# Fitting an antibody to a HicB-like antitoxin domain

The starting design is an antibody Fv set against a protein with a HicB-like antitoxin domain. All structures and effects on binding here are a model's predictions, not measured results.

Target: MSYQISIIIEKDEDGYYAYCPQLEGCQSQGDTVEEVKRNIQEAIELYLSTLSEEEKETLLNQEILTMSIEVNVA

Starting design: VH: EVQLVESGGGLVQPGGSLRLSCAASGFTSKKSFIHWVRQAPGKGLEWVARIDPRFGTARYADSVKGRFTISADTSKNTAYLQMNSLRAEDTAVYYCARDDLRLGYLPFYFPYWGQGTLVTVSS VL: DIQMTQSPSSLSASVGDRVTITCRASQDFGYYGYYLLAWYQQKPGKAPKLLIYWGSKLQSGVPSRFSGSGSGTDFTLTISSLQPEDFATYYCQQFDAFSSTFGQGTKVEIK

Predicted structure:
Amino acid sequence: MSYQISIIIEKDEDGYYAYCPQLEGCQSQGDTVEEVKRNIQEAIELYLSTLSEEEKETLLNQEILTMSIEVNVA
Amino acid sequence: EVQLVESGGGLVQPGGSLRLSCAASGFTSKKSFIHWVRQAPGKGLEWVARIDPRFGTARYADSVKGRFTISADTSKNTAYLQMNSLRAEDTAVYYCARDDLRLGYLPFYFPYWGQGTLVTVSS
Amino acid sequence: DIQMTQSPSSLSASVGDRVTITCRASQDFGYYGYYLLAWYQQKPGKAPKLLIYWGSKLQSGVPSRFSGSGSGTDFTLTISSLQPEDFATYYCQQFDAFSSTFGQGTKVEIK
Repeated sequence: MSYQISIIIEKDEDGYYAYCPQLEGCQSQGDTVEEVKRNIQEAIELYLSTLSEEEKETLLNQEILTMSIEVNVA
Repeated sequence: EVQLVESGGGLVQPGGSLRLSCAASGFTSKKSFIHWVRQAPGKGLEWVARIDPRFGTARYADSVKGRFTISADTSKNTAYLQMNSLRAEDTAVYYCARDDLRLGYLPFYFPYWGQGTLVTVSS
Repeated sequence: DIQMTQSPSSLSASVGDRVTITCRASQDFGYYGYYLLAWYQQKPGKAPKLLIYWGSKLQSGVPSRFSGSGSGTDFTLTISSLQPEDFATYYCQQFDAFSSTFGQGTKVEIK
């Protein structure tokens, strides 16, 4: 069975950081986008292996929506 | 080099409280998880708690749930363990430990440990 | 919670002996259980030292005489030729998404 997993990747002074909003504590780091994508996929696989099928369905049926809005501040 | 230094241990009466600190230095990322692991005299290791310093989410061993609170102040590279309603069985050396996000991501194994701080709960 | 049971609780051995320590987990994480396991060495008065992570990867500075193996619920740490500095207590550790558990320890003593 395959799952669709949402990943957020952020770049800062430490490099690339990735985490999964659906999976509390599932995160990784890398020096390139390609590296962190591989690392977070591995972390996700390990994380899911410790969950029951019921837990996976509960956590992975969350819908994650991202959007950008414009705001003006004084 | 990476260092972790615990402080705040001491003698306390049953029902009392203590707050432990873990100061970190030399880490390249402030996002790795911070753990507390304890060892009662003559006994083995027991994982106590962890915190995700970025999101503030915490997990606890069943033996301490409701009594202990882990927290982190990323601006000071410091984690805390607030221990309330202490019992004799909480007597232990308390170690601060951290994982290393660069080695593999999700294992809560600990390449980095502090020296430990002794907590004694006795009348 | 995961329960980790180590065997033996203690053993006596001579320098040069091959030593094997076993750890059994109460939960079977299938293929991934191997990658969720680590081994530590602890000497009296010192913090534990990570030896092996991700089943068989050696932490920096750990000699190659240490090796890890296993699958399912049964895992082993092997010291291929025991050295004087290896007399210590050894702990296995396994974790899941929410918690971590250590075995009760195995003390390796000089014969």

Numbering runs sequentially along each chain. Binder residues are marked VH or VL, and unmarked residues belong to the target.

VH covers the target's strands and their acidic loops. VH K31 forms a salt bridge with D12, VH R54 with E10, VH R102 with D31, and VH R50 and VH R59 with E24. The tip of CDR-H3 and the VL loops lie along the helix that carries E42, L46 and T50. Each trial edits the parent sequence, meaning the best design so far.

## The strands and the E24 loop

With VH F33I and VH T57V in place, predicted binding falls sharply, and the model cannot place the antibody with confidence. In the parent sequence, VH F33 of CDR-H1 rests on G25 and Q27, while VH T57 of CDR-H2 hydrogen-bonds to E24. Isoleucine lacks the flat ring and valine lacks the hydroxyl, so either loss could matter.

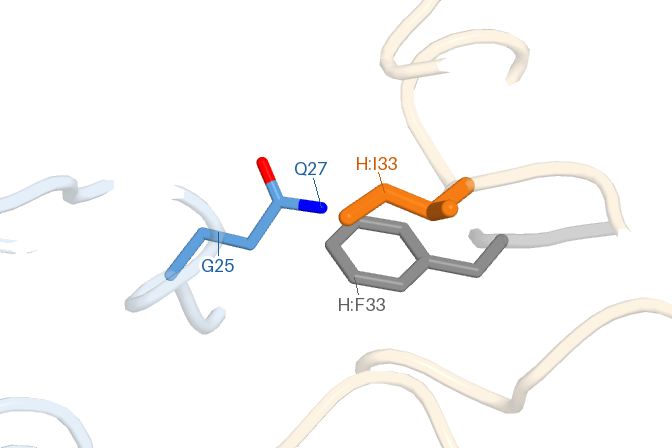
VH F33I beside G25 and Q27, with the old side chain in gray, the new one in orange and target residues in blue. Here and below, any dashes link polar atoms that lie close in one sampled model; some don't hold up in repeat predictions, and the text doesn't count them.

If VH S29Y, VH R50I, VH D52V and VH R54P are engineered into this binder, the target is expected to find it a far looser partner. No reliable pose emerges. VH S29 and VH D52 only graze the target, but the arginines pair with E24 and E10. Removing their charge opposite an acidic surface is a plausible cause, and proline may also distort CDR-H2.

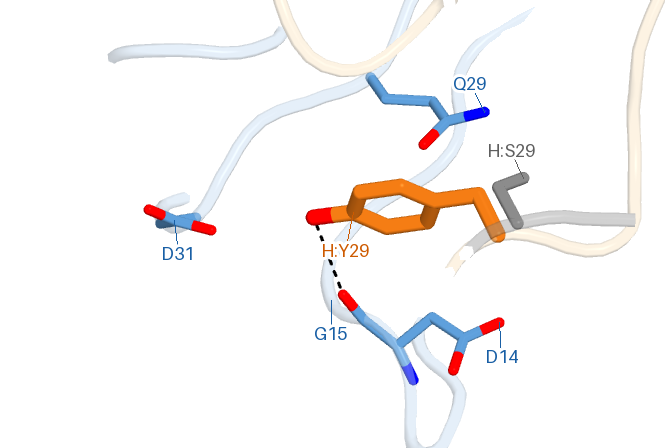
VH S29Y near D14, G15, Q29 and D31.

Computed against the parent sequence, VH S29L, VH F55Y, VH L101N and VL F29H are strongly negative for binding. VH L29 finds no lasting contact, while the others gain hydrogen bonds: VH Y55 to E10, VH N101 to Q29 and VL H29 to the S49 backbone. However, VH L101's packing on Q27 and Q29 disappears, and VH K31 shifts from Y17 and Q27 to Q29. The new bonds apparently cannot repay the disturbed fit.

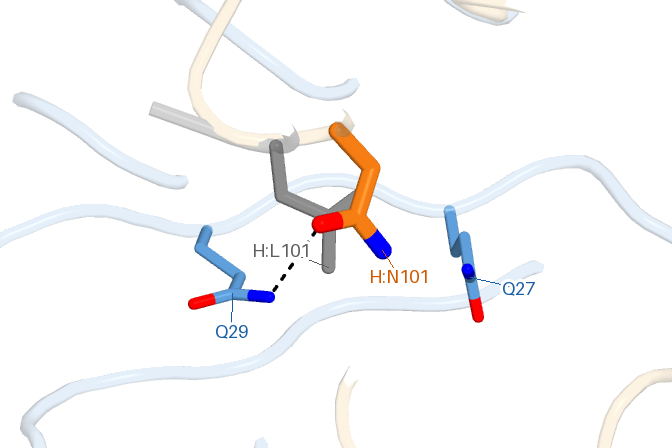
VH L101N beside Q27 and Q29.

Once VH S29D, VH F33Y, VH D52E and VL W54F are introduced, the binder is predicted to be neither tighter nor weaker. VH Y33 keeps the ring's packing and adds hydrogen bonds to E24 and the G25 backbone. VL F54 lies against L46, where tryptophan met E42, and neither new acid holds a contact. Keeping both aromatics may explain the tolerance, but the parent sequence stays.

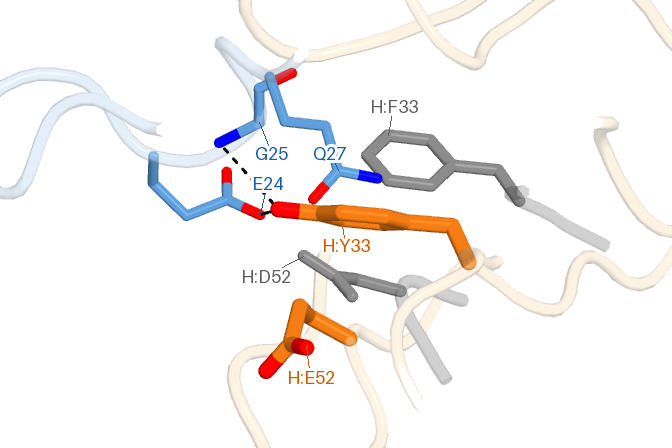
VH F33Y and VH D52E near E24, G25 and Q27.

If you make VH D52R and VH R54K, modelled binding goes up. Where aspartate only brushed G25 and Q27, VH R52 packs against G25 and hydrogen-bonds to Y17 and Q27. VH K54 preserves the E10 salt bridge and also lies against Y17 and Y19. Added positive charge and packing probably suit this acidic, tyrosine-bearing patch. Both edits enter the parent sequence.

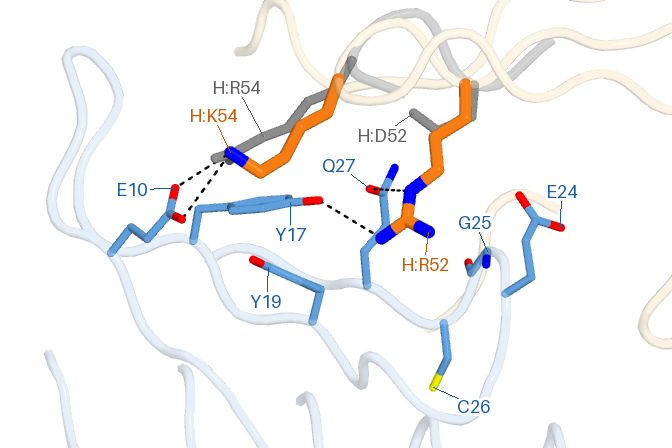
VH D52R and VH R54K among E10, Y17, Y19, G25 and Q27.

## Across the strands and the helix

With VH S29D, VH F55I, VL Y32R and VL F98N in place, predicted binding drops steeply, leaving the pose uncertain. The edits replace rings that sit on Y19 (VH F55), along E45, L46 and S49 (VL Y32), and on L51 (VL F98). VH S29 now touches D14 and Q29, but aspartate there was tolerated earlier, so the rings are likelier suspects.

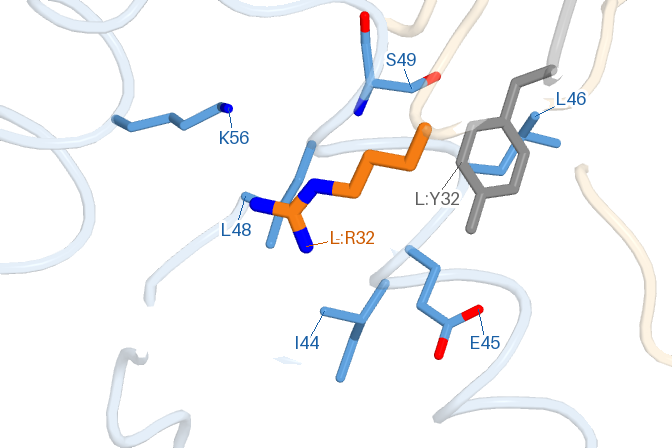
VL Y32R near E45, L46 and S49, with the variant laid onto the earlier design's pose.

Engineer in VH R52N, VH F55Y, VH L106I and VL F98W, and the target should find a much looser partner in the model, with no dependable placement. Asparagine shortens the side chain reaching Y17 and Q27. The other edits reshape residues resting on Y19, on L46 and Y47, and on L51. These look conservative, but extra bulk or altered branching can spoil close packing.

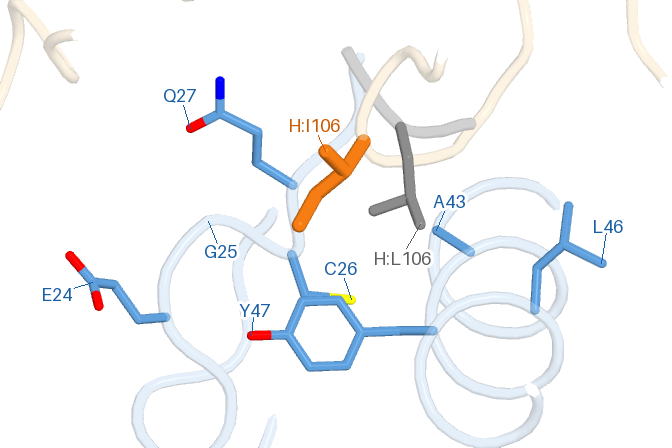
VH L106I near A43, L46 and Y47.

For VH F55L, VL Y32V, VL L36R and VL W54E, the computed outcome is heavily negative for binding, and the docking is unresolved. The rings on Y19 and the helix shrink again. Arginine replaces a leucine lying on L46 and T50, and glutamate replaces a tryptophan that skims acidic E42. Both charges seem poorly matched to their surroundings.

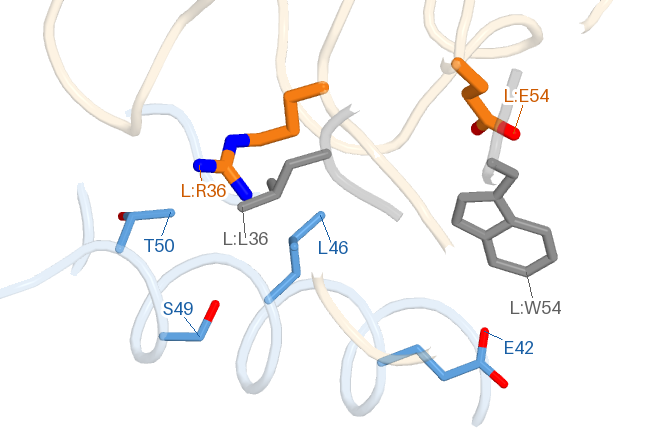
VL L36R and VL W54E near E42, L46, S49 and T50.

Once VH R52S and VL F29S are introduced, predicted binding is about as tight as before. VH S52 gives up the contacts with Y17, G25 and Q27, and VL S29 leaves T50 and just brushes S49. The contacts do not explain why this costs so little, but neither large side chain appears essential. The parent sequence is kept.

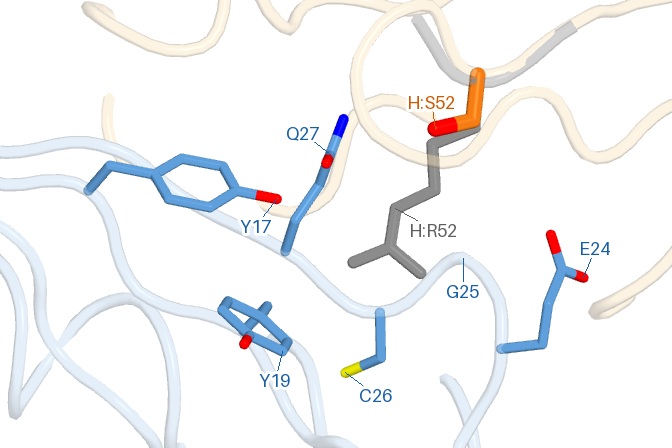
VH R52S near Y17, G25 and Q27.

If you make VH R52Y and VL A97P, expected binding goes down. VH Y52 keeps the Y17 hydrogen bond but only packs against Q27. In CDR-L3, VL P97 still touches Y47 and T50 but loses alanine's backbone hydrogen bond to T50, consistent with proline having no amide hydrogen. VL L36 also slips off L46. Either edit could be responsible.

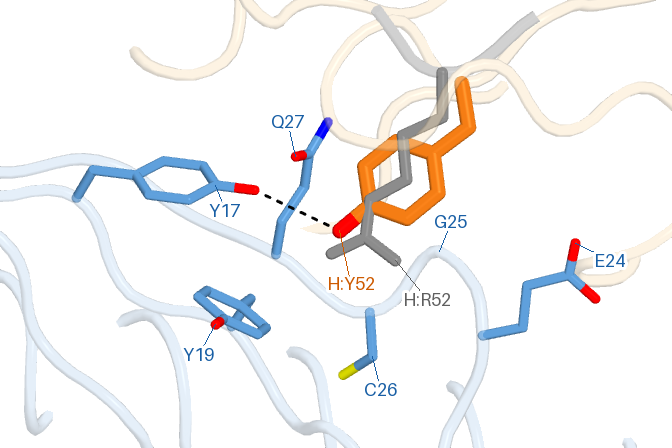
VH R52Y near Y17, G25 and Q27.

With VH K54D and VL Y32S in place, modelled binding falls a long way. VH D54 abandons E10, Y17 and Y19, plausibly repelled by the glutamate. VL S32 hydrogen-bonds to S49 but no longer covers E45 and L46. The losses spread, as VH T57 releases E24 and VH R102 releases the D14 backbone.

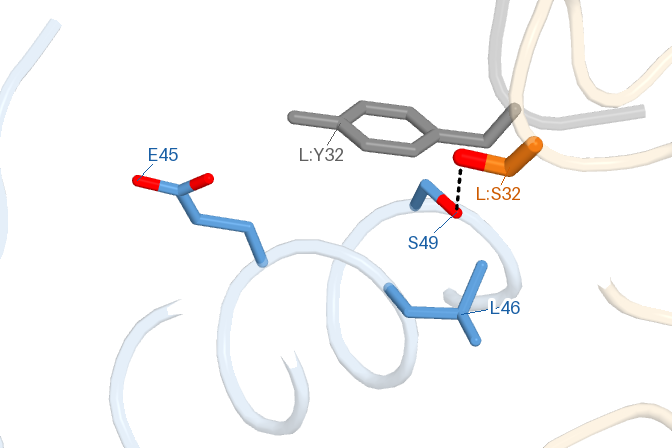
VL Y32S beside E45, L46 and S49.

## The helix face and CDR-H2

If VH L106F, VL F29Y, VL Y31S and VL Y34K are engineered in, the target is predicted to find a tighter partner. VH F106 rests on Y47, where leucine touched both L46 and Y47, and VL Y29 stays on T50. The two replaced CDR-L1 tyrosines had no stable contacts, whereas VL S31 meets E45 and VL K34 forms a salt bridge with E42. That charge pair is an appealing explanation, though no variant isolates it. All four edits join the parent sequence.

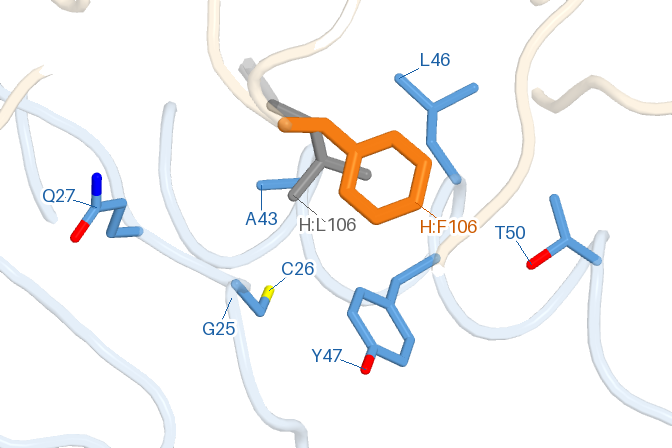
VH L106F near A43, L46, Y47 and T50.

Computed against this parent sequence, VH S29A with VH R52Y is negative for binding. Alanine gives up only glancing contacts with D14 and Q29. Tyrosine hydrogen-bonds to Y17, but forfeits the Q27 hydrogen bond and the salt bridge VH R52 now makes with E24. Since serine was tolerated here earlier, the ring's bulk may matter more than the missing charge.

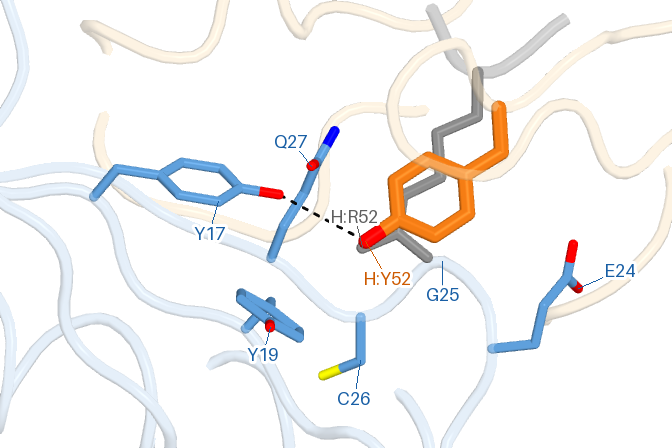
VH R52Y near Y17, E24, G25 and Q27.

Once VH S29G, VH F55V, VL Y32L and VL K34R are introduced, the binder becomes much weaker in the prediction and has no trustworthy pose. Glycine replaces a marginal contact, and arginine retains the charge facing E42. Suspicion therefore falls mainly on the rings removed from Y19 and E45.

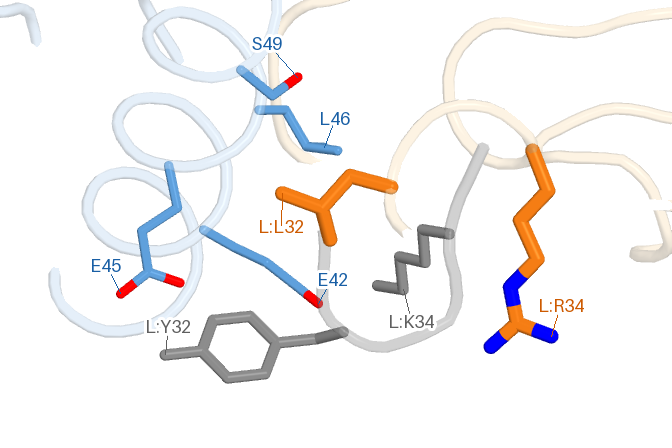
VL Y32L and VL K34R near E42, E45, L46 and S49, with the variant laid onto the earlier design's pose.

If you make VH F55W, VH Y105W, VL Y29Q and VL F98K, computed binding goes down sharply. VH W55 still meets Y19, but VH W105 keeps only L46, losing tyrosine's hydrogen bond and packing with E42. VL Q29 loosens the contact with T50, and VL K98 trades packing on L51 for a salt bridge with E55. VH R52 and VH T57 both lose E24. The new charge pair seems too little to offset these losses.

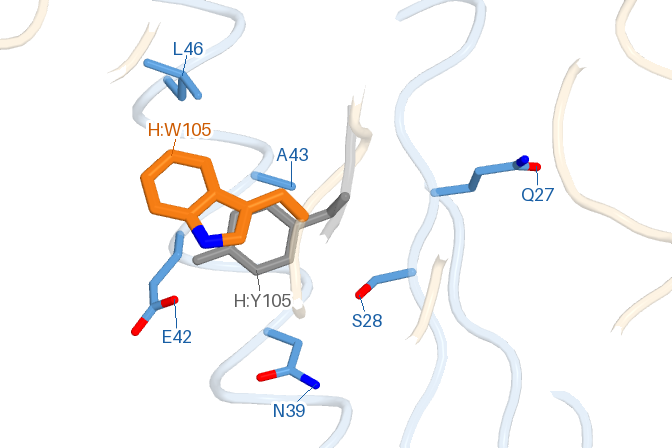
VH Y105W near N39, E42, A43 and L46.

## What this target wants

The best design carries VH D52R, VH R54K, VH L106F, VL F29Y, VL Y31S and VL Y34K. It is predicted to bind better than the start, with moderate confidence in the modelled interface.

Final design: VH: EVQLVESGGGLVQPGGSLRLSCAASGFTSKKSFIHWVRQAPGKGLEWVARIRPKFGTARYADSVKGRFTISADTSKNTAYLQMNSLRAEDTAVYYCARDDLRLGYFPFYFPYWGQGTLVTVSS VL: DIQMTQSPSSLSASVGDRVTITCRASQDYGSYGKYLLAWYQQKPGKAPKLLIYWGSKLQSGVPSRFSGSGSGTDFTLTISSLQPEDFATYYCQQFDAFSSTFGQGTKVEIK

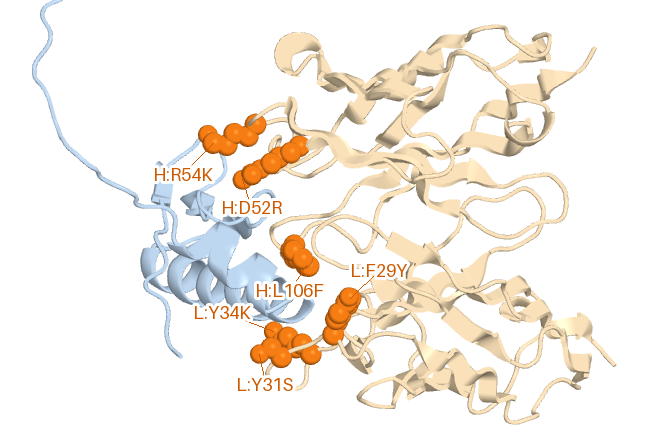
The final complex, with the target in pale blue, the binder in pale orange and side chains that differ from the start as orange spheres.

The predictions favor positive charge facing the target's acids: VH K54 at E10, VH K30 and VH K31 at E13 and D12, VH R50 and VH R59 at E24, VH R102 at D31, and VL K34 at E42. Arginine suits VH position 52, although serine appears tolerable.

They also favor keeping VH F55 on Y19, VL Y32 on the helix and VL F98 on L51. Every variant changing one of these fares far worse, though always alongside other edits. The modelled interface also uses an aromatic at VH position 33, hydroxyls at VH T57 and VH Y105, and nonpolar packing from VH L101, VH F106 and VL L36.

The predictions argue against an acid facing E10, tyrosine at VH position 52, proline at VH position 54 or VL position 97, and giving up established packing for a new polar contact.